The target is a gamma-glutamylcyclotransferase family protein from Cytophagales: MTGQPDPVTYLFVYGTLKSSFPNSFSEQLRNSSAYIGEGTFPGLLYLVSWFPAALYVPGSSRSVHGEIYRMEEPGRLLPILDEYEDIHPDPDLSLYTRKMVPVLAADNRIFNCWTYLYNRSAEGLRPLCSGKFSGPE

The starting design is a 71-residue minibinder: QLRQFSKGASKAIRQKFFIILNFMRTQYLKRGGKPTPELEAAYQAAAERIAAADDEDEAVEVLRDFLRANQ

This is the structural model for those sequences.
């Protein structure tokens, strides 16, 4: 597998891919990425069942909080994470879509990050007003 | 609106429920819970219920039952 190096590519995670949720997918992320720091983007966070679901809302007074990673091999890692997030070729079948959002890091740098955003109506979902997902309950 | 588990799509969603179940077990142990055979049997039974669940509401009930029993 030799080819041109992938461009520098960032991922922002706010749910079960965070370092606080050890699992095979979050471990693959950490083992193949450099941790940049904590960050936020303007948006709203909800629970779908017991899982977080974020909407990107430019201009929101609320923020979604998470972790920023620089992926060493995004062309290899992103398909693995897309499968975990149940991304379908038809976006109408996908609960989440992967989108680029500007993320404000704690040191005030802006990173354009891939992020898995909820792709359904949030009507009736329980809001997480803190913008942070810390697990169930 | 809760979603029915489809066989293809529900694999990813079931994976997320298994991750939360394991997180709950880990948190119980970190708070001084004992790694007894009874805990492991409860964890396995919960995992089997999630694997057999027909919808998300059933899987949510499994997580609630486990959390309640193993605070």
């Amino acid at each position: 597998m030799t080819g041109q190096p992938d461009p520098v590519t960032y991922l922002f995670v706010y749910g079960t891919l965070k370092s606080s949720f050890p699992n095979s997918f979050s471990e693959q992320l950490r083992n193949s990425s450099a941790y940049i720091g904590e960050g936020t983007f303007p948006g709203l966070l909800y629970l779908v069942s017991w899982f977080p679901a974020a909407l990107y809302v430019p201009g929101s007074s609320r923020s979604v909080h998470g972790e920023i990673y620089r992926m060493e091999e995004p062309g290899r890692l992103l398909p693995i994470l897309d499968e975990y997030e149940d991304i379908h070729p038809d976006p109408d079948l996908s609960l989440y879509t992967r989108k680029m959002v500007p993320v404000l890091a704690a040191d005030n740098r802006i990173f354009n990050c891939w992020t898995y955003l909820y792709n359904r109506s949030a009507e009736g979902l329980r809001p997480l007003c803190s913008g942070k997902f810390s697990g169930p309950e | 609106q809760l979603r029915q588990f489809s066989k293809g799509a529900s694999k990813a969603i079931r994976q997320k429920f298994f991750i939360i179940l394991n997180f709950m077990r880990t948190q119980y142990l970190k708070r001084g819970g004992k790694p007894t055979p009874e805990l492991e049997a409860a964890y396995q039974a919960a995992a089997e219920r999630i694997a057999a669940a027909d919808d998300e509401d059933e899987a949510v009930e499994v997580l609630r039952d486990f959390l309640r029993a193993n605070q």

The site is mostly loops and rich in aromatic side chains. The binder's first helix lies across target F21, F51, Y84 and P136, with binder K16 forming a salt bridge to target E85, while its third helix meets target S49 and W50. All structures and binding outcomes here are computed predictions, not measurements. Each step mutates the best design so far, called the parent.

## Step 1: Q15R and F17V

In predicted binding, Q15R with F17V is neither a gain nor a loss. Both sit in helix 1. Q15 has no consistent partner, whereas arginine reaches target F25 and forms a salt bridge with E83. The smaller valine at 17 still touches target F51. A gain and a loss might be cancelling, but the pair cannot tell us. The parent stays.

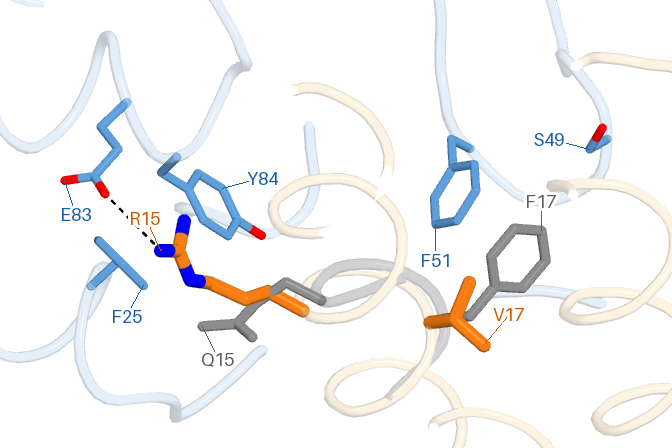
Q15R and F17V near target F25, F51 and E83, with old side chains in gray, new ones in orange and target residues in blue. Throughout, dashed lines are the polar contacts of just the one model drawn; the text follows the consensus of the predictions, so the two can differ.

## Step 2: I19V and M24I

The I19V and M24I variant is a keeper, predicted to bind better. In helix 1, valine keeps the isoleucine's contacts with target T16, N23 and Y84, while I24 retains target P136 but gives up W50. Binder Q15 also settles against target Y84. Compact side chains may seat the helix better, though neither mutation can be credited alone. Both carry forward.

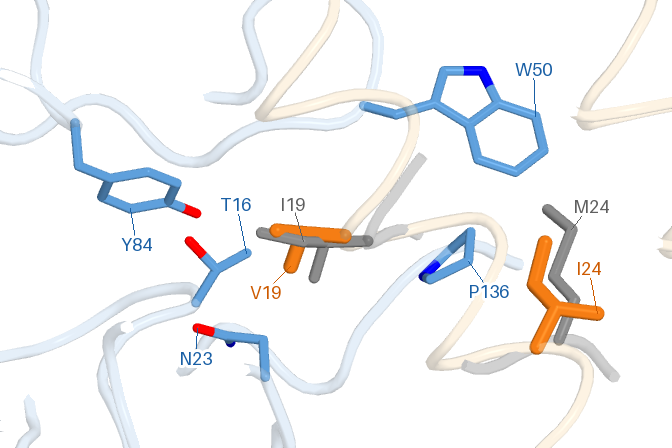
I19V and M24I with target T16, N23, W50, Y84 and P136.

## Step 3: F23P and L63F

Together, F23P and L63F push predicted binding far downward. In the parent, F23 in helix 1 covers target F21, G135 and P136, and L63 in helix 3 rests against target W50. The variant cannot be placed reliably, so its contacts are unknown. Proline may disrupt the helix and phenylalanine may crowd the tryptophan. We drop both.

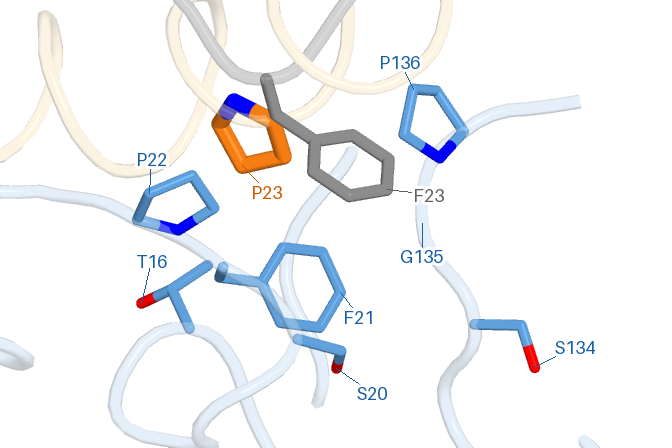
F23P, with the variant laid onto the parent's pose, near target F21, G135 and P136.

## Step 4: G8N

Predicted affinity after G8N is essentially unchanged. Position 8 lies in the loop before helix 1, and neither residue holds a contact with the target, so the added amide has no evident partner there. Glycine stays.

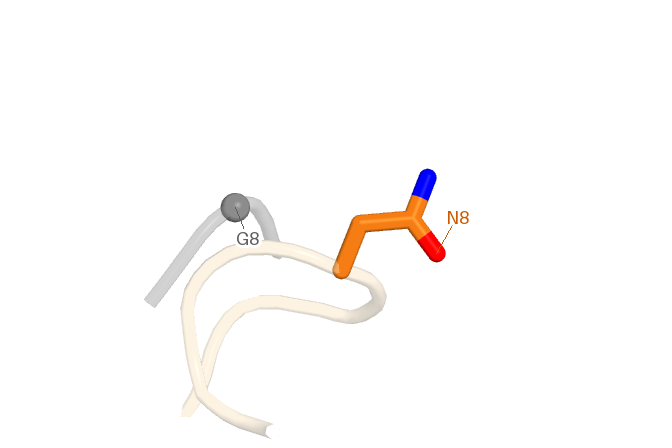
G8N, with the old binder laid onto the new pose and no target residue close enough to draw.

## Step 5: V60S

In modelled binding, V60S is a large improvement over the parent. Valine in helix 3 offers target W50 only a nonpolar surface, whereas serine keeps the contact and adds a hydrogen bond. Binder F17 now reaches W50 as well. Tryptophan has a polar NH in its largely greasy ring, and a small hydroxyl probably suits it while leaving room for neighbors. S60 carries forward.

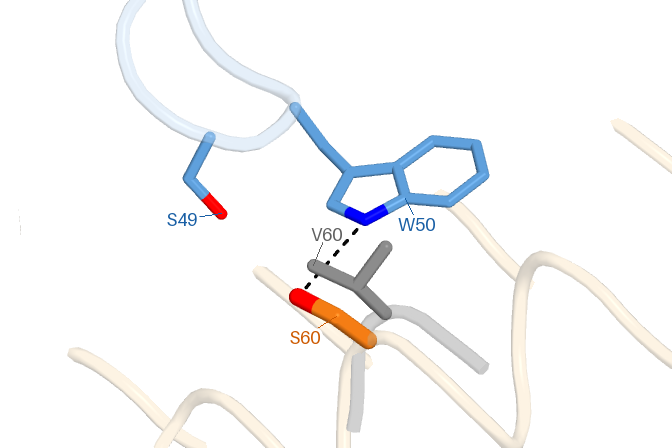
V60S beside target S49 and W50.

## Step 6: K16A and F17L

The K16A and F17L variant is one to drop, with far worse predicted binding. In the parent's first helix, K16 lies along target F51 and Y84 and pairs with E85, while F17 touches target W50 and F51. No trustworthy pose emerges for the variant. Losing a charge and an aromatic ring together plausibly undermines the center of the interface, but we cannot divide the blame.

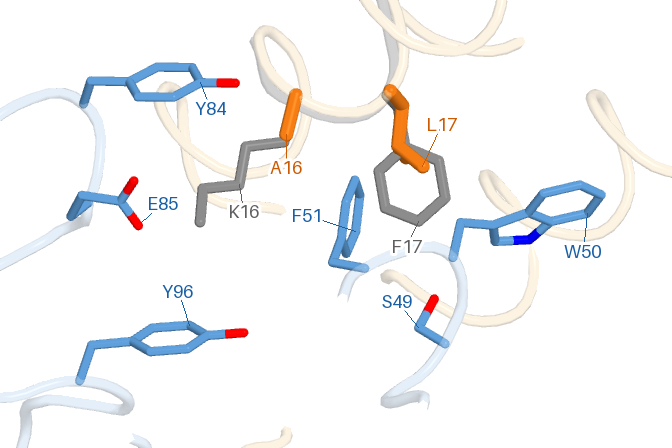
K16A and F17L, with the variant laid onto the parent's pose, near target W50, F51, Y84 and E85.

## Step 7: N22L and E56V

Taken together, N22L and E56V push predicted binding upward. In helix 1, asparagine only grazes target P22, while leucine rests against target N23. In helix 3, E56 gives up its hydrogen bond to target S49, which valine merely brushes. Binder Q1 also picks up target L125 and the S121 backbone. Leucine's nonpolar surface and preference for helices may help, but its effect is not isolated. Both mutations carry forward.

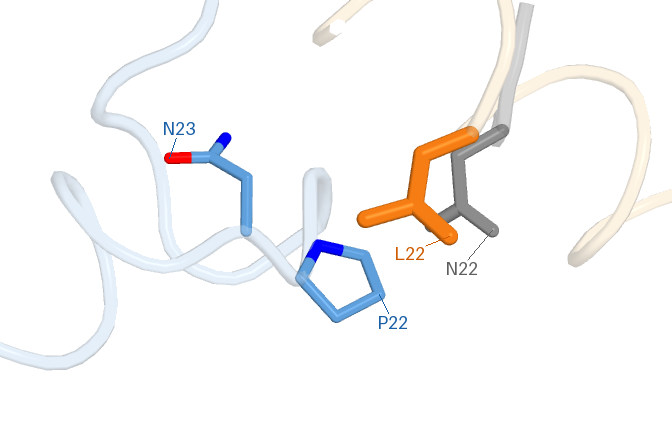
N22L beside target P22 and N23.

## Step 8: A47L

Computed affinity following A47L comes out about the same. This helix 2 position stays clear of the target with either side chain. Binder Q1 loses its new contacts while R3 touches target L95, which suggests a mobile N-terminus. Alanine stays.

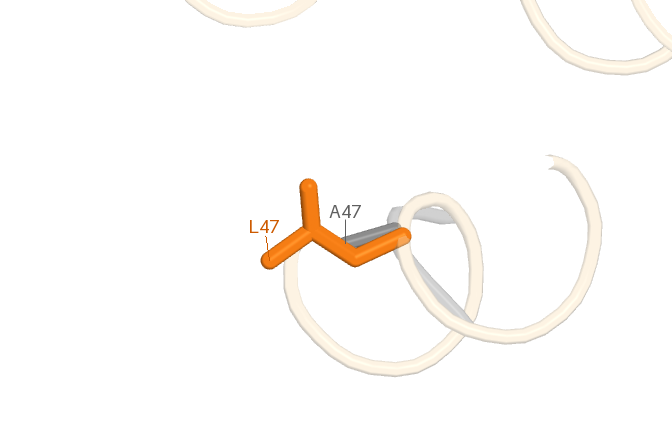
A47L, with no target residue close enough to draw.

## Step 9: A9I

For predicted binding, A9I is an improvement over the parent. Neither residue at this loop position keeps contact with the target, so direct packing does not explain it. Nearby, binder Q4 gains contacts with target V48 and Y118, including a hydrogen bond to the tyrosine, while Q1 loses its bond to the target S121 backbone. The branched side chain may steady the loop. I9 carries forward.

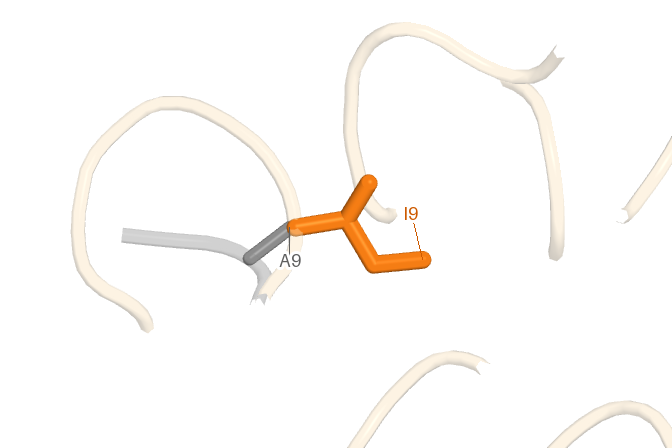
A9I, with no target residue near enough to show.

## Step 10: K16E and I24F

The K16E and I24F variant is a discard, predicted to bind far worse. In helix 1, glutamate still touches target F51 and Y84, but puts a negative charge beside E85 where lysine made a salt bridge. F24 keeps target P136 and adds W50, while binder L67 loses W50 and binder T26 gains target P22. Charge repulsion is the likeliest cause, though the bulkier F24 could contribute.

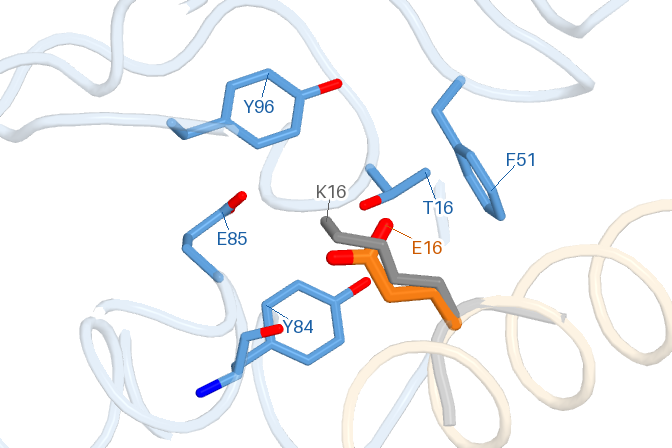
K16E near target F51, Y84 and E85.

## Step 11: F23Y

Basically, F23Y moves predicted binding nowhere. Tyrosine preserves the ring's contacts with target F21, G135 and P136 and adds a hydrogen bond to the S134 backbone. That bond may only repay the cost of taking the hydroxyl out of water. The parent stays.

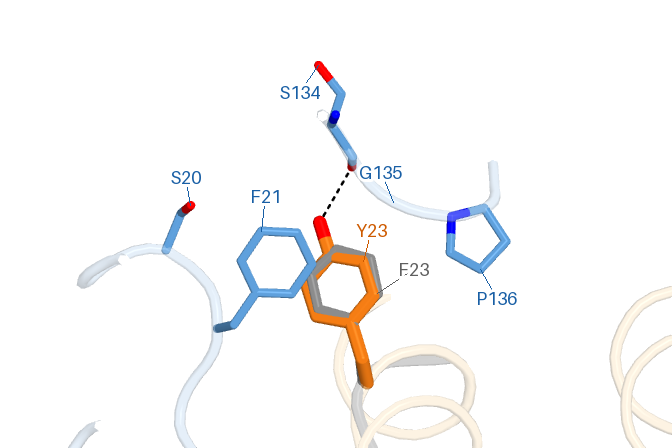
F23Y with target F21, S134, G135 and P136.

## Step 12: F23H

Predicted affinity with F23H also turns out about the same. Histidine loses target G135 but still touches F21 and P136. A flat ring seems sufficient here, even a smaller and more polar one. We keep F23.

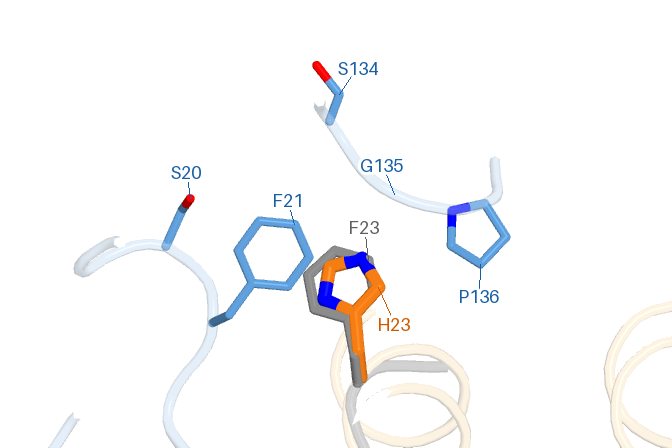
F23H with target F21, G135 and P136.

## Step 13: L63K

In predicted binding, L63K is a step backward from the parent. Lysine keeps target W50 and reaches P136, hydrogen bonding to its backbone, and binder I13 and I20 gain contacts too. However, binder S60 loses its hydrogen bond to W50, binder F23 loses P136, and binder L22 loses target N23. The long, charged side chain appears to unsettle more useful interactions than it creates. Leucine stays.

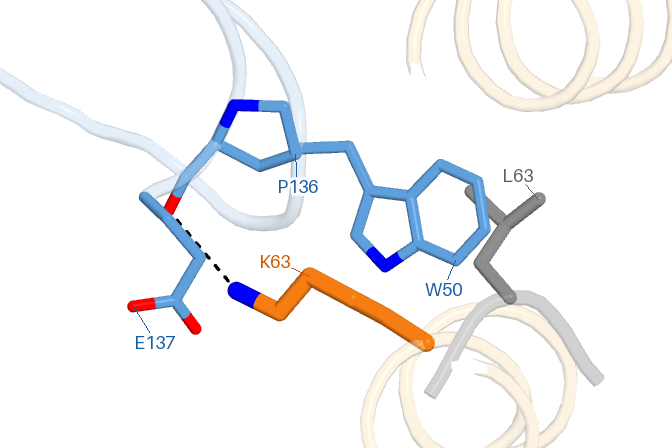
L63K near target W50, P136 and E137.

## Step 14: S10N

The S10N variant shows no real gain or loss in modelled binding. Either small polar residue at this loop position hydrogen bonds to target D86. Binder K11 gains a salt bridge with target E83 and binder K16 reaches target Y96, without evident benefit. Serine stays.

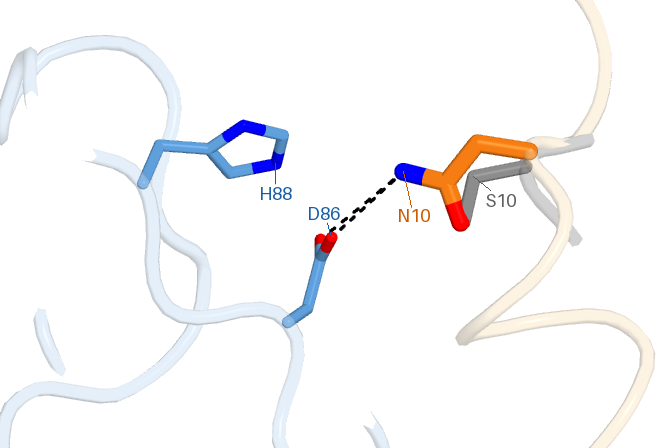
S10N near target D86 and H88.

## Step 15: F17L and L63F

Combined, F17L and L63F drive predicted binding far downward. L17 retains target F51 but loses W50, which F63 still touches. Binder S60 trades its original W50 hydrogen bond for one to target S49 and another from its own backbone to W50. Binder I20 loses target F51, and Q4 loses target V48. The fit around the tryptophan seems disturbed. Both mutations appeared in earlier unfavorable pairs, but neither is tested alone, and we drop them.

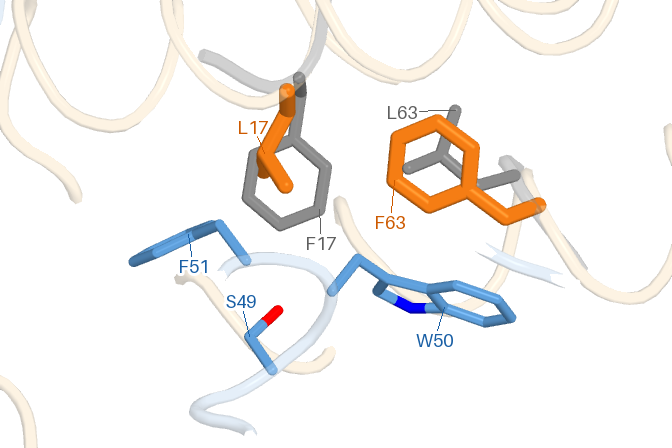
F17L and L63F around target S49, W50 and F51.

## Step 16: V19M

Computed affinity following V19M turns out lower. Valine in helix 1 touches target T16, N23, F25 and Y84, whereas methionine keeps only N23 and Y84. A short, branched side chain, like valine or the original isoleucine, probably fills this hollow better than a long, flexible one. V19 stays.

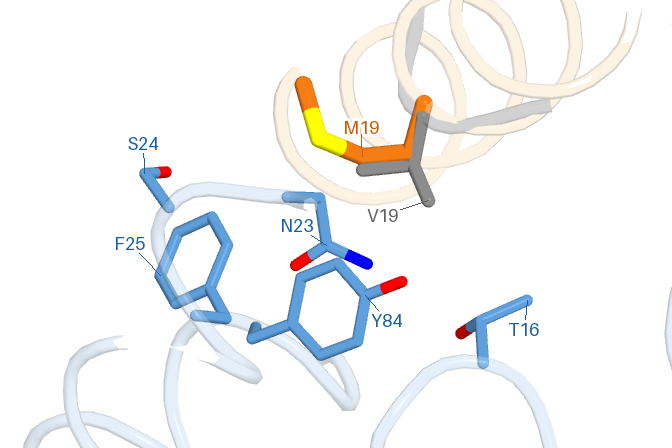
V19M among target T16, N23, F25 and Y84.

## Step 17: F23P

In predicted binding, F23P alone is a step backward. Proline keeps target F21 and P136 but loses G135, while binder I13 gains target D86 and binder Q27 bonds to the target S134 backbone. Histidine lost G135 without penalty, so the likelier problems are proline's lack of a flat ring and its inability to donate a helical hydrogen bond. The loss is smaller than in step 3, although the parent differs too. F23 stays.

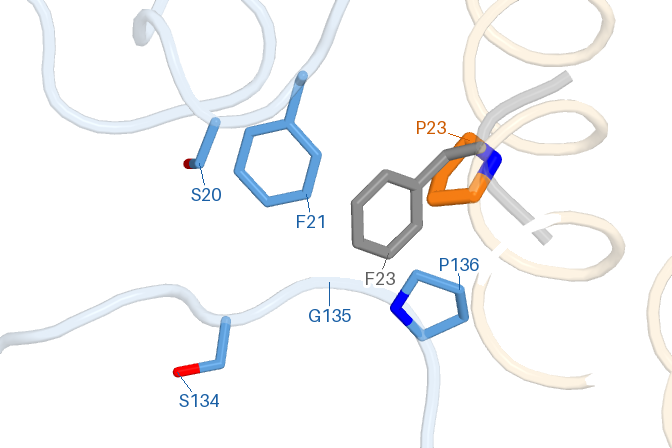
F23P with target F21, S134, G135 and P136.

## The resulting design

The best design is the one made in step 9: QLRQFSKGISKAIRQKFFVILLFIRTQYLKRGGKPTPELEAAYQAAAERIAAADDVDEASEVLRDFLRANQ

It carries A9I, I19V, N22L, M24I, E56V and V60S. It is predicted to bind far better than the start, and its interface is modelled with confidence.

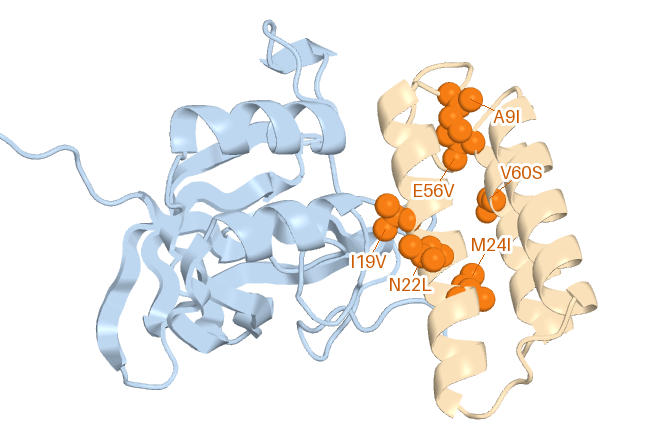
The final complex, with the target pale blue, the binder pale orange and side chains that differ from the start as orange spheres.

## What this target wants

The predictions favor a binder that surrounds target W50 and F51 with nonpolar side chains, here F17, I20, L63 and L67, and offers W50 a hydrogen bond from a small residue at 60. Serine there gives the clearest single gain. Along helix 1, they favor lysine at 16 for target E85, a compact branched residue at 19 for target T16, N23, F25 and Y84, and an aromatic ring at 23 for target F21 and P136. The evidence for K16 and F17 comes only from paired mutations, as does that for L22, I24 and V56.

At the edges of the final model, binder Q4 and F5 cover the region around target V48, binder S10 bonds to target D86, and binder R31 pairs with target E137. Isoleucine at 9 appears to help indirectly.

The predictions disfavor methionine at 19, proline at 23, lysine at 63 and the F17L and L63F pair, and probably also an acidic or very short residue at 16. Added hydrogen bonds and salt bridges often bring no predicted gain, and are best avoided when they disturb the fit around target W50.